# Designing a minibinder against a DUF4238 protein

The target is a DUF4238 domain-containing protein from Bacillales, possibly just one domain of it.

Target sequence: MEKRNNHYIPQFYLKGFLDQRVIPPREASVWVYDKHQGVLKQRGIHKVASLKGFYDLKLVTGEITTVIEDYFSKYIETPSSVILKKIINQIPINDDERIEFSYFIYFTLARVPNFLNYMSWFYKNSDKLNLNPKSYNNTRKLVEENHLPDGLTTLETMIEMSKIFVPKIYDMSWQFHIAPQNKYFLTSDNPVILNDPNSKKVYPSFSGWNNPNIHLTFPLDSTMCLRATWGNKRKTYVKASPRFIRAINFRTSFFSTRYIFSPRPIESPSLDGHFIYNKI

The site is mostly helical, running roughly from target Phe115 to Phe165, with a loop from Tyr203 to Asn211 alongside. The binder has 71 residues, forming two helices joined by an acidic loop.

Starting binder: MTKREKLEEQLALLEEAKDEVQEMIAELEKDDDDDDDDDDKKKDIILLFLDILLYMIFAAKVMIKRKLKKL

Here is the predicted structure of the unmutated complex.
């Protein structure tokens, strides 16, 4: 049975990572590295949809659904594409646009866990982790008694959780880092990352928010990366240092689930690295 | 107990569980001075478990709220 990518990344966003040096009549394309096959290929944006499992979301029941993708396409993509263009052009956004872009960041960060795989891995490893079964036993029982959610329940669950996490993203200080000429950001199938640069810790989607040192990073296109933090920032737009660009591109590549997208051919052994929790 | 009362009790227990899981996550986030690599790897795995559990608590709450609306 083929594995599927559990993230949804919209095509309007991937268009920001095209290799614009392609000479007509060839269509502009993106460099796609498949970490599972170890293969780098140049693809037109419309052919990205043919990548195995890239747009399909596998439910915790094992079903494949388009409900979450359809919601995202109808209610989040269109306003987010307009707001992204404003940000890239350094046009100020209002509070409503900041709210909408916070939802885009959240839904890009949030994952629907493959519950069956995680439950199996959890039972295999819980003794090794020295977890206190009493502290979660009643919760686990209640979760199991209420069955695995369907596609509409999964979407409603993500929406309910957004009420906690979208305000946190909105309340962070947003700073946009602009790549100098001849430098670029790449992206992946998992482009929003919460990390602590001091401890080097990277957090899952729903933890890390109480760490005052956390950075939320999100490559917006090949020229610009968002960094959100809990402190106040003096400047909304700054020049990205070479060190910052290298750190973002390494982190984005390493924590990708399968696919890395770049405006240039990529040559690095770090592209074969895998974050262990992407394989669960 | 009525069916509605049982469902409302389950929802209250899930709300308490949500708070407990969020506290466990917050506790694991406090220790930035720990430079033991093995402890950091255990904490990362525990955080992933708590992430999954938090999601499933919200999913159970959504399903129970639907059952209550049908009553």
């Amino acid at each position: 049975m083929e594995k599927r990518n559990n993230h949804y990344i919209p095509q309007f966003y991937l268009k920001g990572f095209l290799d614009q040096r392609v000479i007509p009549p060839r269509e502009a394309s993106v460099w796609v590295y498949d970490k599972h096959q170890g293969v780098l290929k140049q693809r037109g944006i419309h052919k990205v949809a043919s990548l195995k499992g890239f747009y399909d979301l596998k439910l915790v029941t094992g079903e494949i659904t388009t409900v979450i993708e359809d919601y995202f396409s109808k209610y989040i993509e269109t306003p987010s594409s307009v707001i992204l263009k404003k940000i890239i052009n350094q046009i100020p956004i209002n509070d409503d646009e900041r709210i909408e872009f916070s939802y885009f960041i959240y839904f890009t960060l949030a994952r629907v866990p493959n519950f069956l795989n995680y439950m199996s891995w959890f039972y295999k490893n819980s003794d090794k982790l020295n977890l206190n079964p009493k502290s979660y036993n009643n919760t686990r029982k209640l979760v199991e008694e209420n069955h695995l959610p369907d596609g509409l329940t999964t979407l409603e669950t993500m929406i309910e959780m957004s009420k906690i996490f979208v305000p946190k993203i909105y309340d962070m200080s947003w700073q946009f880092h602009i790549a100098p000429q001849n430098k670029y950001f790449l992206t992946s199938d998992n482009p929003v990352i919460l990390n602590d640069p001091n401890s080097k810790k990277v957090y899952p989607s729903f933890s890390g928010w109480n760490n005052p040192n956390i950075h939320l990073t999100f490559p917006l296109d090949s020229t610009m990366c968002l960094r959100a933090t809990w402190g106040n920032k003096r400047k909304t737009y700054v020049k990205a240092s070479p060190r910052f660009i290298r750190a973002i591109n390494f982190r984005t590549s390493f924590f990708s689930t399968r696919y890395i997208f770049s405006p240039r051919p990529i040559e690095s052994p770090s592209l074969d690295g895998h974050f262990i929790y992407n394989k669960i | 107990m009525t069916k509605r009362e049982k469902l409302e009790e389950q929802l209250a227990l899930l709300e308490e569980a949500k708070d407990e899981v969020q506290e466990m996550i917050a506790e694991l986030e406090k220790d930035d001075d720990d430079d033991d690599d093995d402890d950091d790897k255990k904490k990362d795995i525990i955080l992933l478990f708590l992430d999954i559990l938090l999601y499933m608590i919200f999913a159970a709450k959504v399903m129970i709220k639907r059952k209550l609306k049908k009553l």

Every structure and outcome here is computed, and none is measured in an assay. Each variant is built on the current lead, the best design so far, and compared with it. Mutations are always in the binder.

## 1. Positions 62 and 67

Would Val62 to Thr with Lys67 to Ser bind better than the starting design?

Result: Probably not; they are predicted to be even, so the lead stays. Thr62 keeps valine's packing against target Thr153 and Glu156, and its hydroxyl adds a hydrogen bond to Thr157. The short Ser67 loses lysine's hydrogen bond to target Asn146. Gain and loss may cancel.

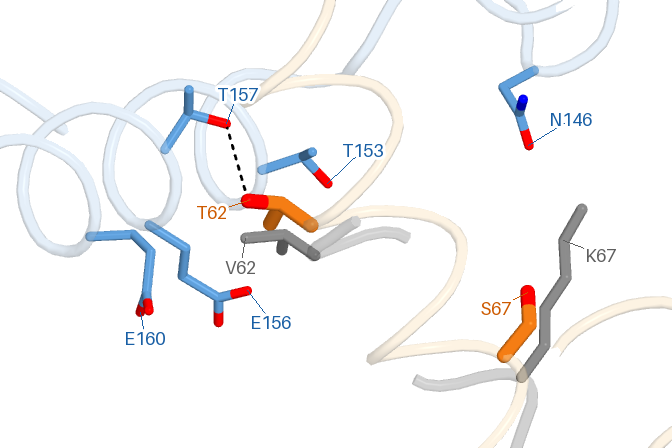
Val62 to Thr and Lys67 to Ser near target Asn146, Thr153 and Thr157, with old side chains gray, new ones orange and target residues blue. Each close-up shows one of several predicted models, with close polar atoms joined by dashes; the text follows the consensus of the predictions, so the two can differ.

## 2. Positions 22 and 58

Does Gln22 to Glu with Phe58 to Glu make a stronger, weaker or unchanged binder?

Result: A weaker one, by prediction, with no reliable pose. Gln22 only grazes target Ile164, whereas Phe58 lies against Glu160, Met161 and Ile164. A carboxylate probably suits this greasy patch and its acidic neighbour poorly.

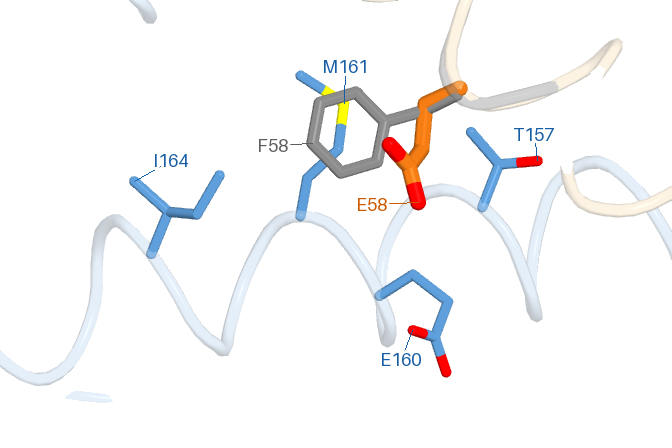
Phe58 to Glu, overlaid on the earlier pose, near target Glu160, Met161 and Ile164.

## 3. Positions 10, 14 and 63

What do Gln10 to Phe, Leu14 to Ile and Met63 to His mean for binding?

Result: Greatly reduced binding is predicted, and the binder's placement is uncertain. Gln10 and Leu14 rest on target Leu142, and Met63 on Asn146, Pro149 and Thr153. Rigid rings or a differently branched chain may fit badly, but no single mutation can be blamed.

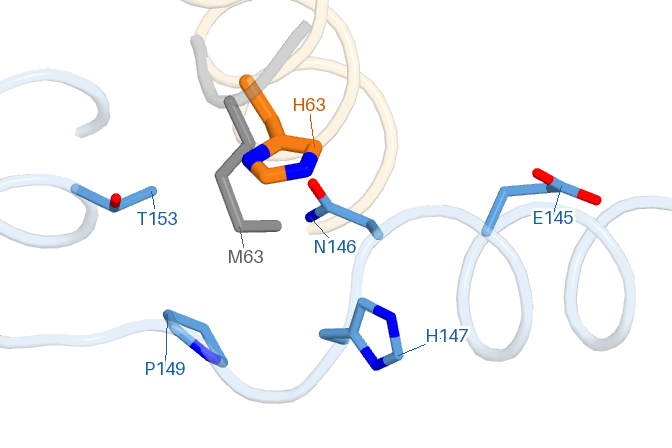
Met63 to His near target Asn146, Pro149 and Thr153.

## 4. Positions 41 and 58

Do Lys41 to His and Phe58 to Asn strengthen, weaken or preserve binding?

Result: They weaken it sharply, by this estimate, leaving no dependable pose. Lys41 has no lasting target contact, so suspicion falls on position 58. Small, polar asparagine is unlikely to cover target Met161 and Ile164 as the ring does.

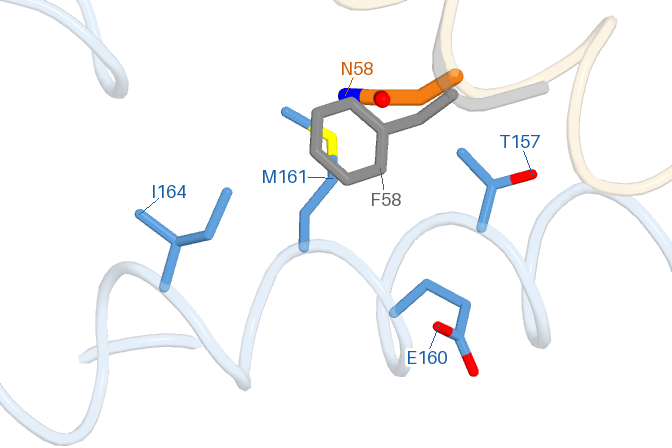
Phe58 to Asn, overlaid on the earlier pose, near target Met161 and Ile164.

## 5. Positions 55 and 66

How does the variant with Tyr55 to Lys and Arg66 to Phe compare with the current lead?

Result: Its predicted affinity falls short. Lys55 keeps target Met161 and reaches Phe206, but gives up Pro113 and Thr157 while bringing a charge among nonpolar groups. Phe66 touches target Glu156 but cannot make arginine's salt bridges to Asp150 and Glu156 or its hydrogen bond to Thr153. Either mutation could be costly.

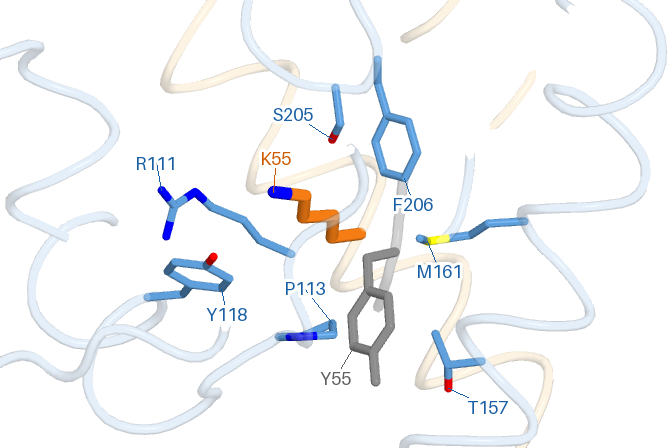
Tyr55 to Lys near target Pro113, Thr157, Met161 and Phe206.

## 6. Positions 43 and 48

If built, would Lys43 to Met with Leu48 to Asn beat the current lead?

Result: Probably not; it is predicted to fall far short, without a settled pose. Lys43 merely brushes target Lys201, while Leu48 sits against Pro204 and Tyr277. Putting an amide between those rings seems the likelier problem.

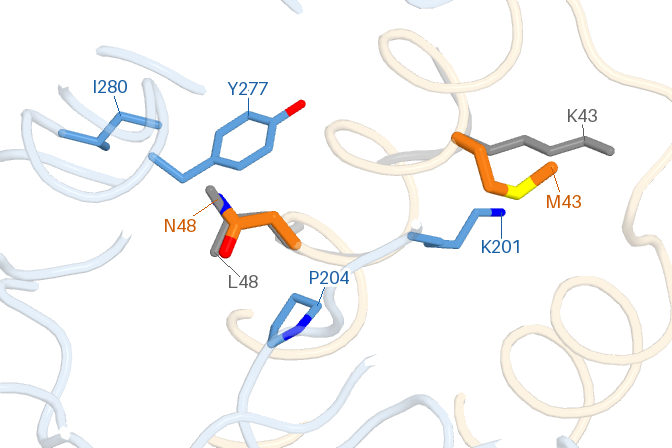
Leu48 to Asn and Lys43 to Met, overlaid on the earlier pose, near target Lys201, Pro204 and Tyr277.

## 7. Positions 54 and 58

Is the variant with Leu54 to Lys and Phe58 to Asn stronger, weaker or the same?

Result: Much weaker in the model, which cannot place it reliably. Leu54 and Phe58, a helical turn apart, both cover target Met161. Making them polar presumably strips that methionine of its hydrophobic partners.

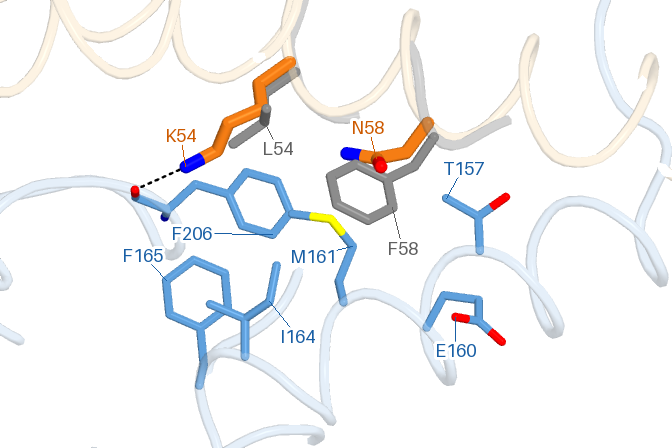
Leu54 to Lys and Phe58 to Asn near target Met161, Ile164 and Phe165.

## 8. Positions 32, 56 and 58

What is the consequence of Asp32 to Tyr, Met56 to Tyr and Phe58 to Gln?

Result: Reduced binding is expected, and the pose shifts. Tyr32 replaces a charge near target Asp196 with packing on Lys200 and Lys201 and a hydrogen bond to Lys200's backbone. Tyr56 keeps target Phe115 but trades Val143 for Val112. Gln58 retains only target Met161, again suggesting that polar residues replace the ring poorly.

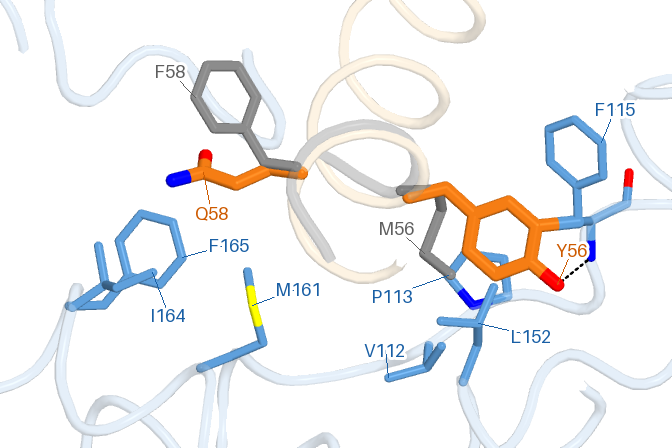
Met56 to Tyr and Phe58 to Gln near target Val112, Phe115 and Met161, with the old binder overlaid on the new pose.

## 9. Positions 13 and 49

What is the best estimate for Leu13 to Ile with Phe49 to Met?

Result: Binding strengthens, by this estimate, and the variant becomes the current lead. Ile13 touches target Leu142 as leucine does. Met49 keeps target Trp121, Phe122 and Leu129, loses Leu131 and gains Asn125 and Ser126. Its flexible chain may follow this surface better than a ring, though Ile13 could contribute.

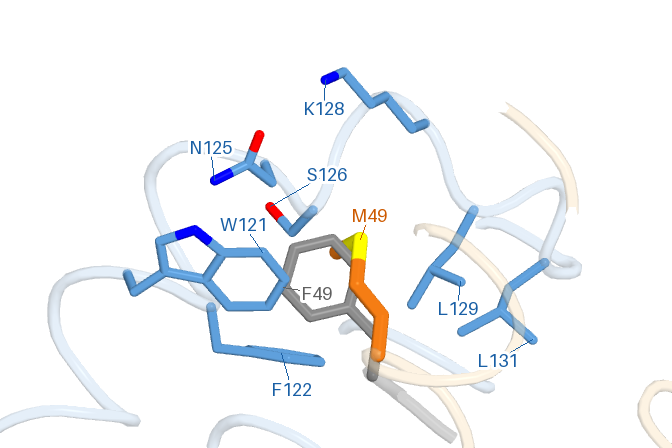
Phe49 to Met near target Trp121, Phe122, Asn125, Ser126 and Leu129.

## 10. Positions 50 and 52

How does Leu50 to Ile with Ile52 to Met compare in affinity?

Result: It is predicted to fall far below the current lead. Neither residue at 50 steadily touches the target. Met52 keeps target Tyr118 and Phe122 but exchanges Trp121 for Met119 and Phe206. The pose moves, and binder Ile13 and Ile25 leave target Leu142 and Ser207. The longer side chain may displace the binder, or Ile50 may disturb its helix.

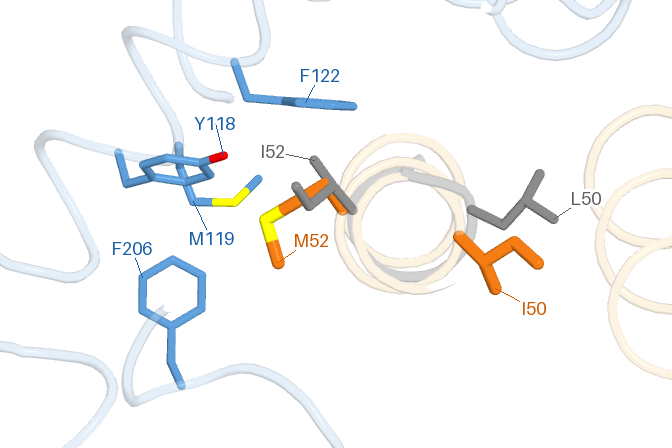
Ile52 to Met and Leu50 to Ile near target Tyr118, Met119, Phe122 and Phe206, with the old binder overlaid on the new pose.

## 11. Positions 20, 29 and 57

Would Glu20 to Asp, Glu29 to Lys and Ile57 to Thr beat the current lead?

Result: Probably not; predicted binding is far weaker and the pose unresolved. Glu20 hydrogen-bonds to target Ser135, Ile57 rests on Thr139, and Glu29 hydrogen-bonds to the backbone at Gly208 and Asn210. Lysine cannot accept hydrogen bonds as a carboxylate does, although any of these mutations may matter.

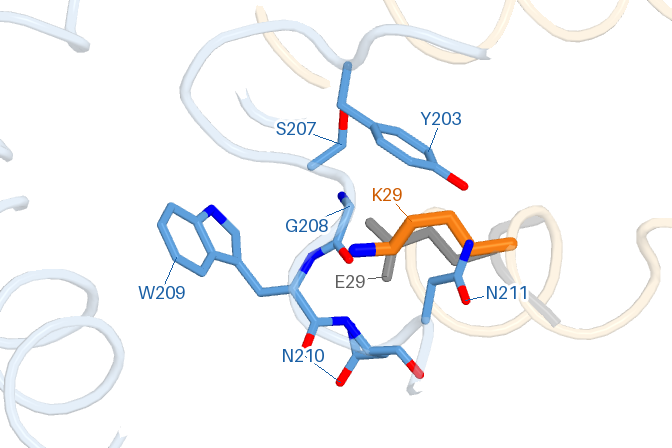
Glu29 to Lys, overlaid on the earlier pose, near target Gly208, Trp209 and Asn210.

## 12. Positions 54 and 64

Where does Leu54 to Met with Ile64 to Ser belong: stronger, weaker or unchanged?

Result: Much weaker, as computed, with no trustworthy pose. Leu54 contacts target Met161, and Ile64 contacts Asn146. Serine removes bulk, but methionine stays hydrophobic, and the contacts do not explain so large a drop.

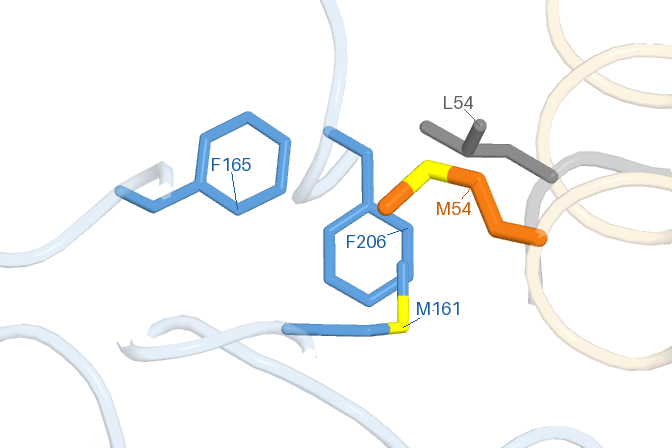
Leu54 to Met, overlaid on the earlier pose, near target Met161, Phe165 and Phe206.

## 13. Positions 29 and 55

In short, what do Glu29 to Asp and Tyr55 to Phe do?

Result: Enhanced binding is predicted, and both join the current lead. Asp29 keeps the hydrogen bonds to target Gly208 and Asn210 and adds one to Trp209's backbone. Phe55 keeps target Pro113, Phe115, Thr157 and Met161 and gains Phe206. A shorter acid may fit the loop better, and a ring without a hydroxyl may suit the nonpolar pocket.

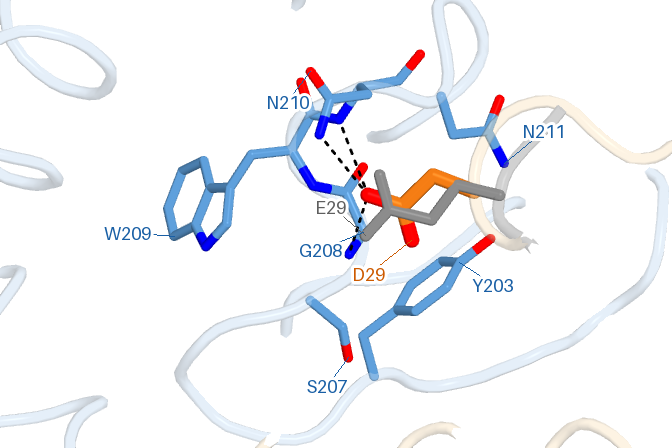
Glu29 to Asp near target Gly208, Trp209 and Asn210.

## 14. Positions 40 and 49

Is binding strengthened, weakened or preserved by Asp40 to Glu with Met49 to Phe?

Result: Greatly weakened, by this estimate. Neither acid at 40 holds a target contact. Phe49 loses target Asn125 and gains Leu131 and Tyr136, while binder Asp29 loses backbone hydrogen bonds to target Trp209 and Asn210. Together with variant 9, this suggests methionine fits better, though neither variant isolates it.

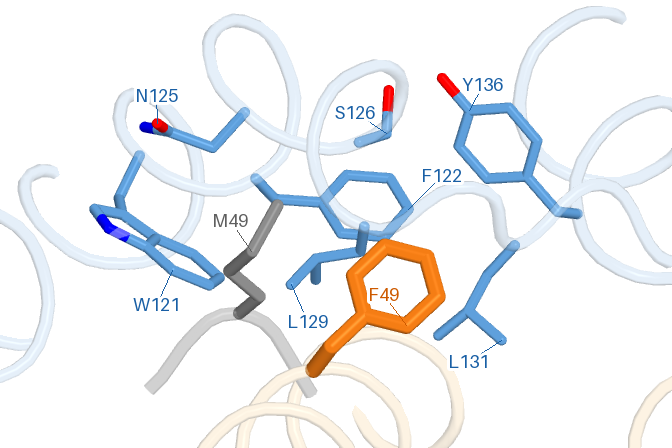
Met49 to Phe near target Trp121, Asn125, Leu131 and Tyr136.

## 15. Positions 17, 30 and 51

How do Ala17 to Gly, Lys30 to Arg and Asp51 to Ser compare with the current lead?

Result: The variant outperforms it in predicted affinity and becomes the lead. Gly17 nearly gives up alanine's contact with target Thr139, while Arg30 settles against Asn210, which lysine only skims. Ser51 keeps packing on target Phe206 and hydrogen-bonding to Ser205's backbone, but loses Pro204 and the backbone bonds to Phe206 and Ser207. Removing a partly buried charge may outweigh those losses, but the credit cannot be divided.

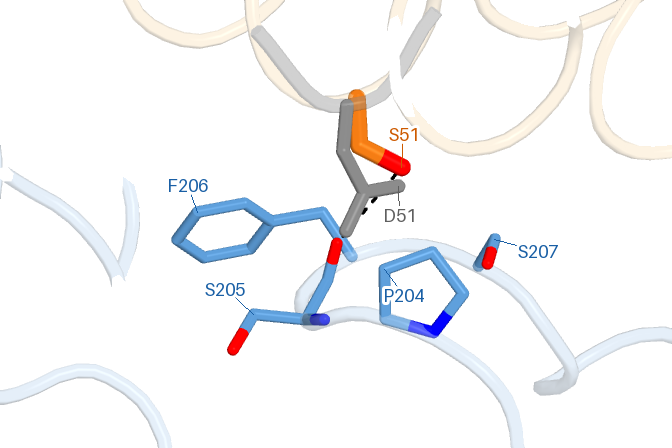
Asp51 to Ser near target Pro204, Ser205, Phe206 and Ser207.

## What does this target want?

Variant 15 is the best design overall, predicted to bind far better than the start, with a confidently modelled interface. It carries Ile13, Gly17, Asp29, Arg30, Met49, Ser51 and Phe55.

Final binder: MTKREKLEEQLAILEEGKDEVQEMIAELDRDDDDDDDDDDKKKDIILLMLSILLFMIFAAKVMIKRKLKKL

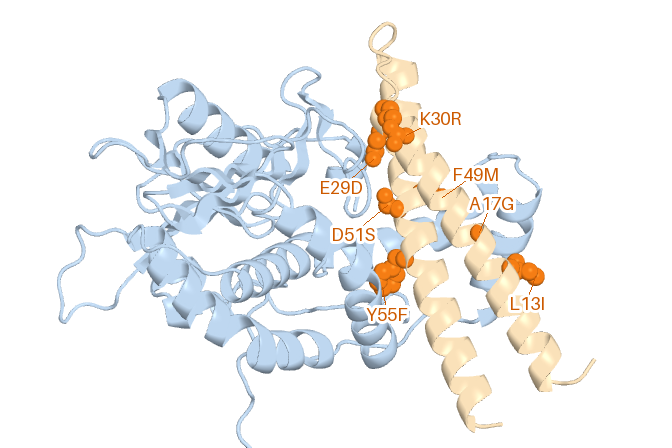
The final complex, with target pale blue, binder pale orange and side chains that differ from the start as orange spheres.

The predictions favor a hydrophobic face on the binder's second helix. Leu48, flexible Met49 and branched Ile52 meet the target's aromatic patch of Tyr118, Trp121 and Phe122. Leu54, Phe55 and Phe58 cover target Met161 and its neighbours. On the first helix, Ile13 and Leu14 rest on target Leu142.

They also favor specific polar partners: a short acid at binder position 29 for the target backbone from Gly208 to Asn210, Arg30 beside it, small neutral Ser51 at target Ser205, and Arg66 for target Glu156.

Since mutations come in groups, these preferences are inferences. The clearest thing to avoid is a polar replacement for Phe58. The predictions also disfavor variants with polar or charged residues at 48, 54 or 55, lysine at 29, or phenylalanine restored at 49.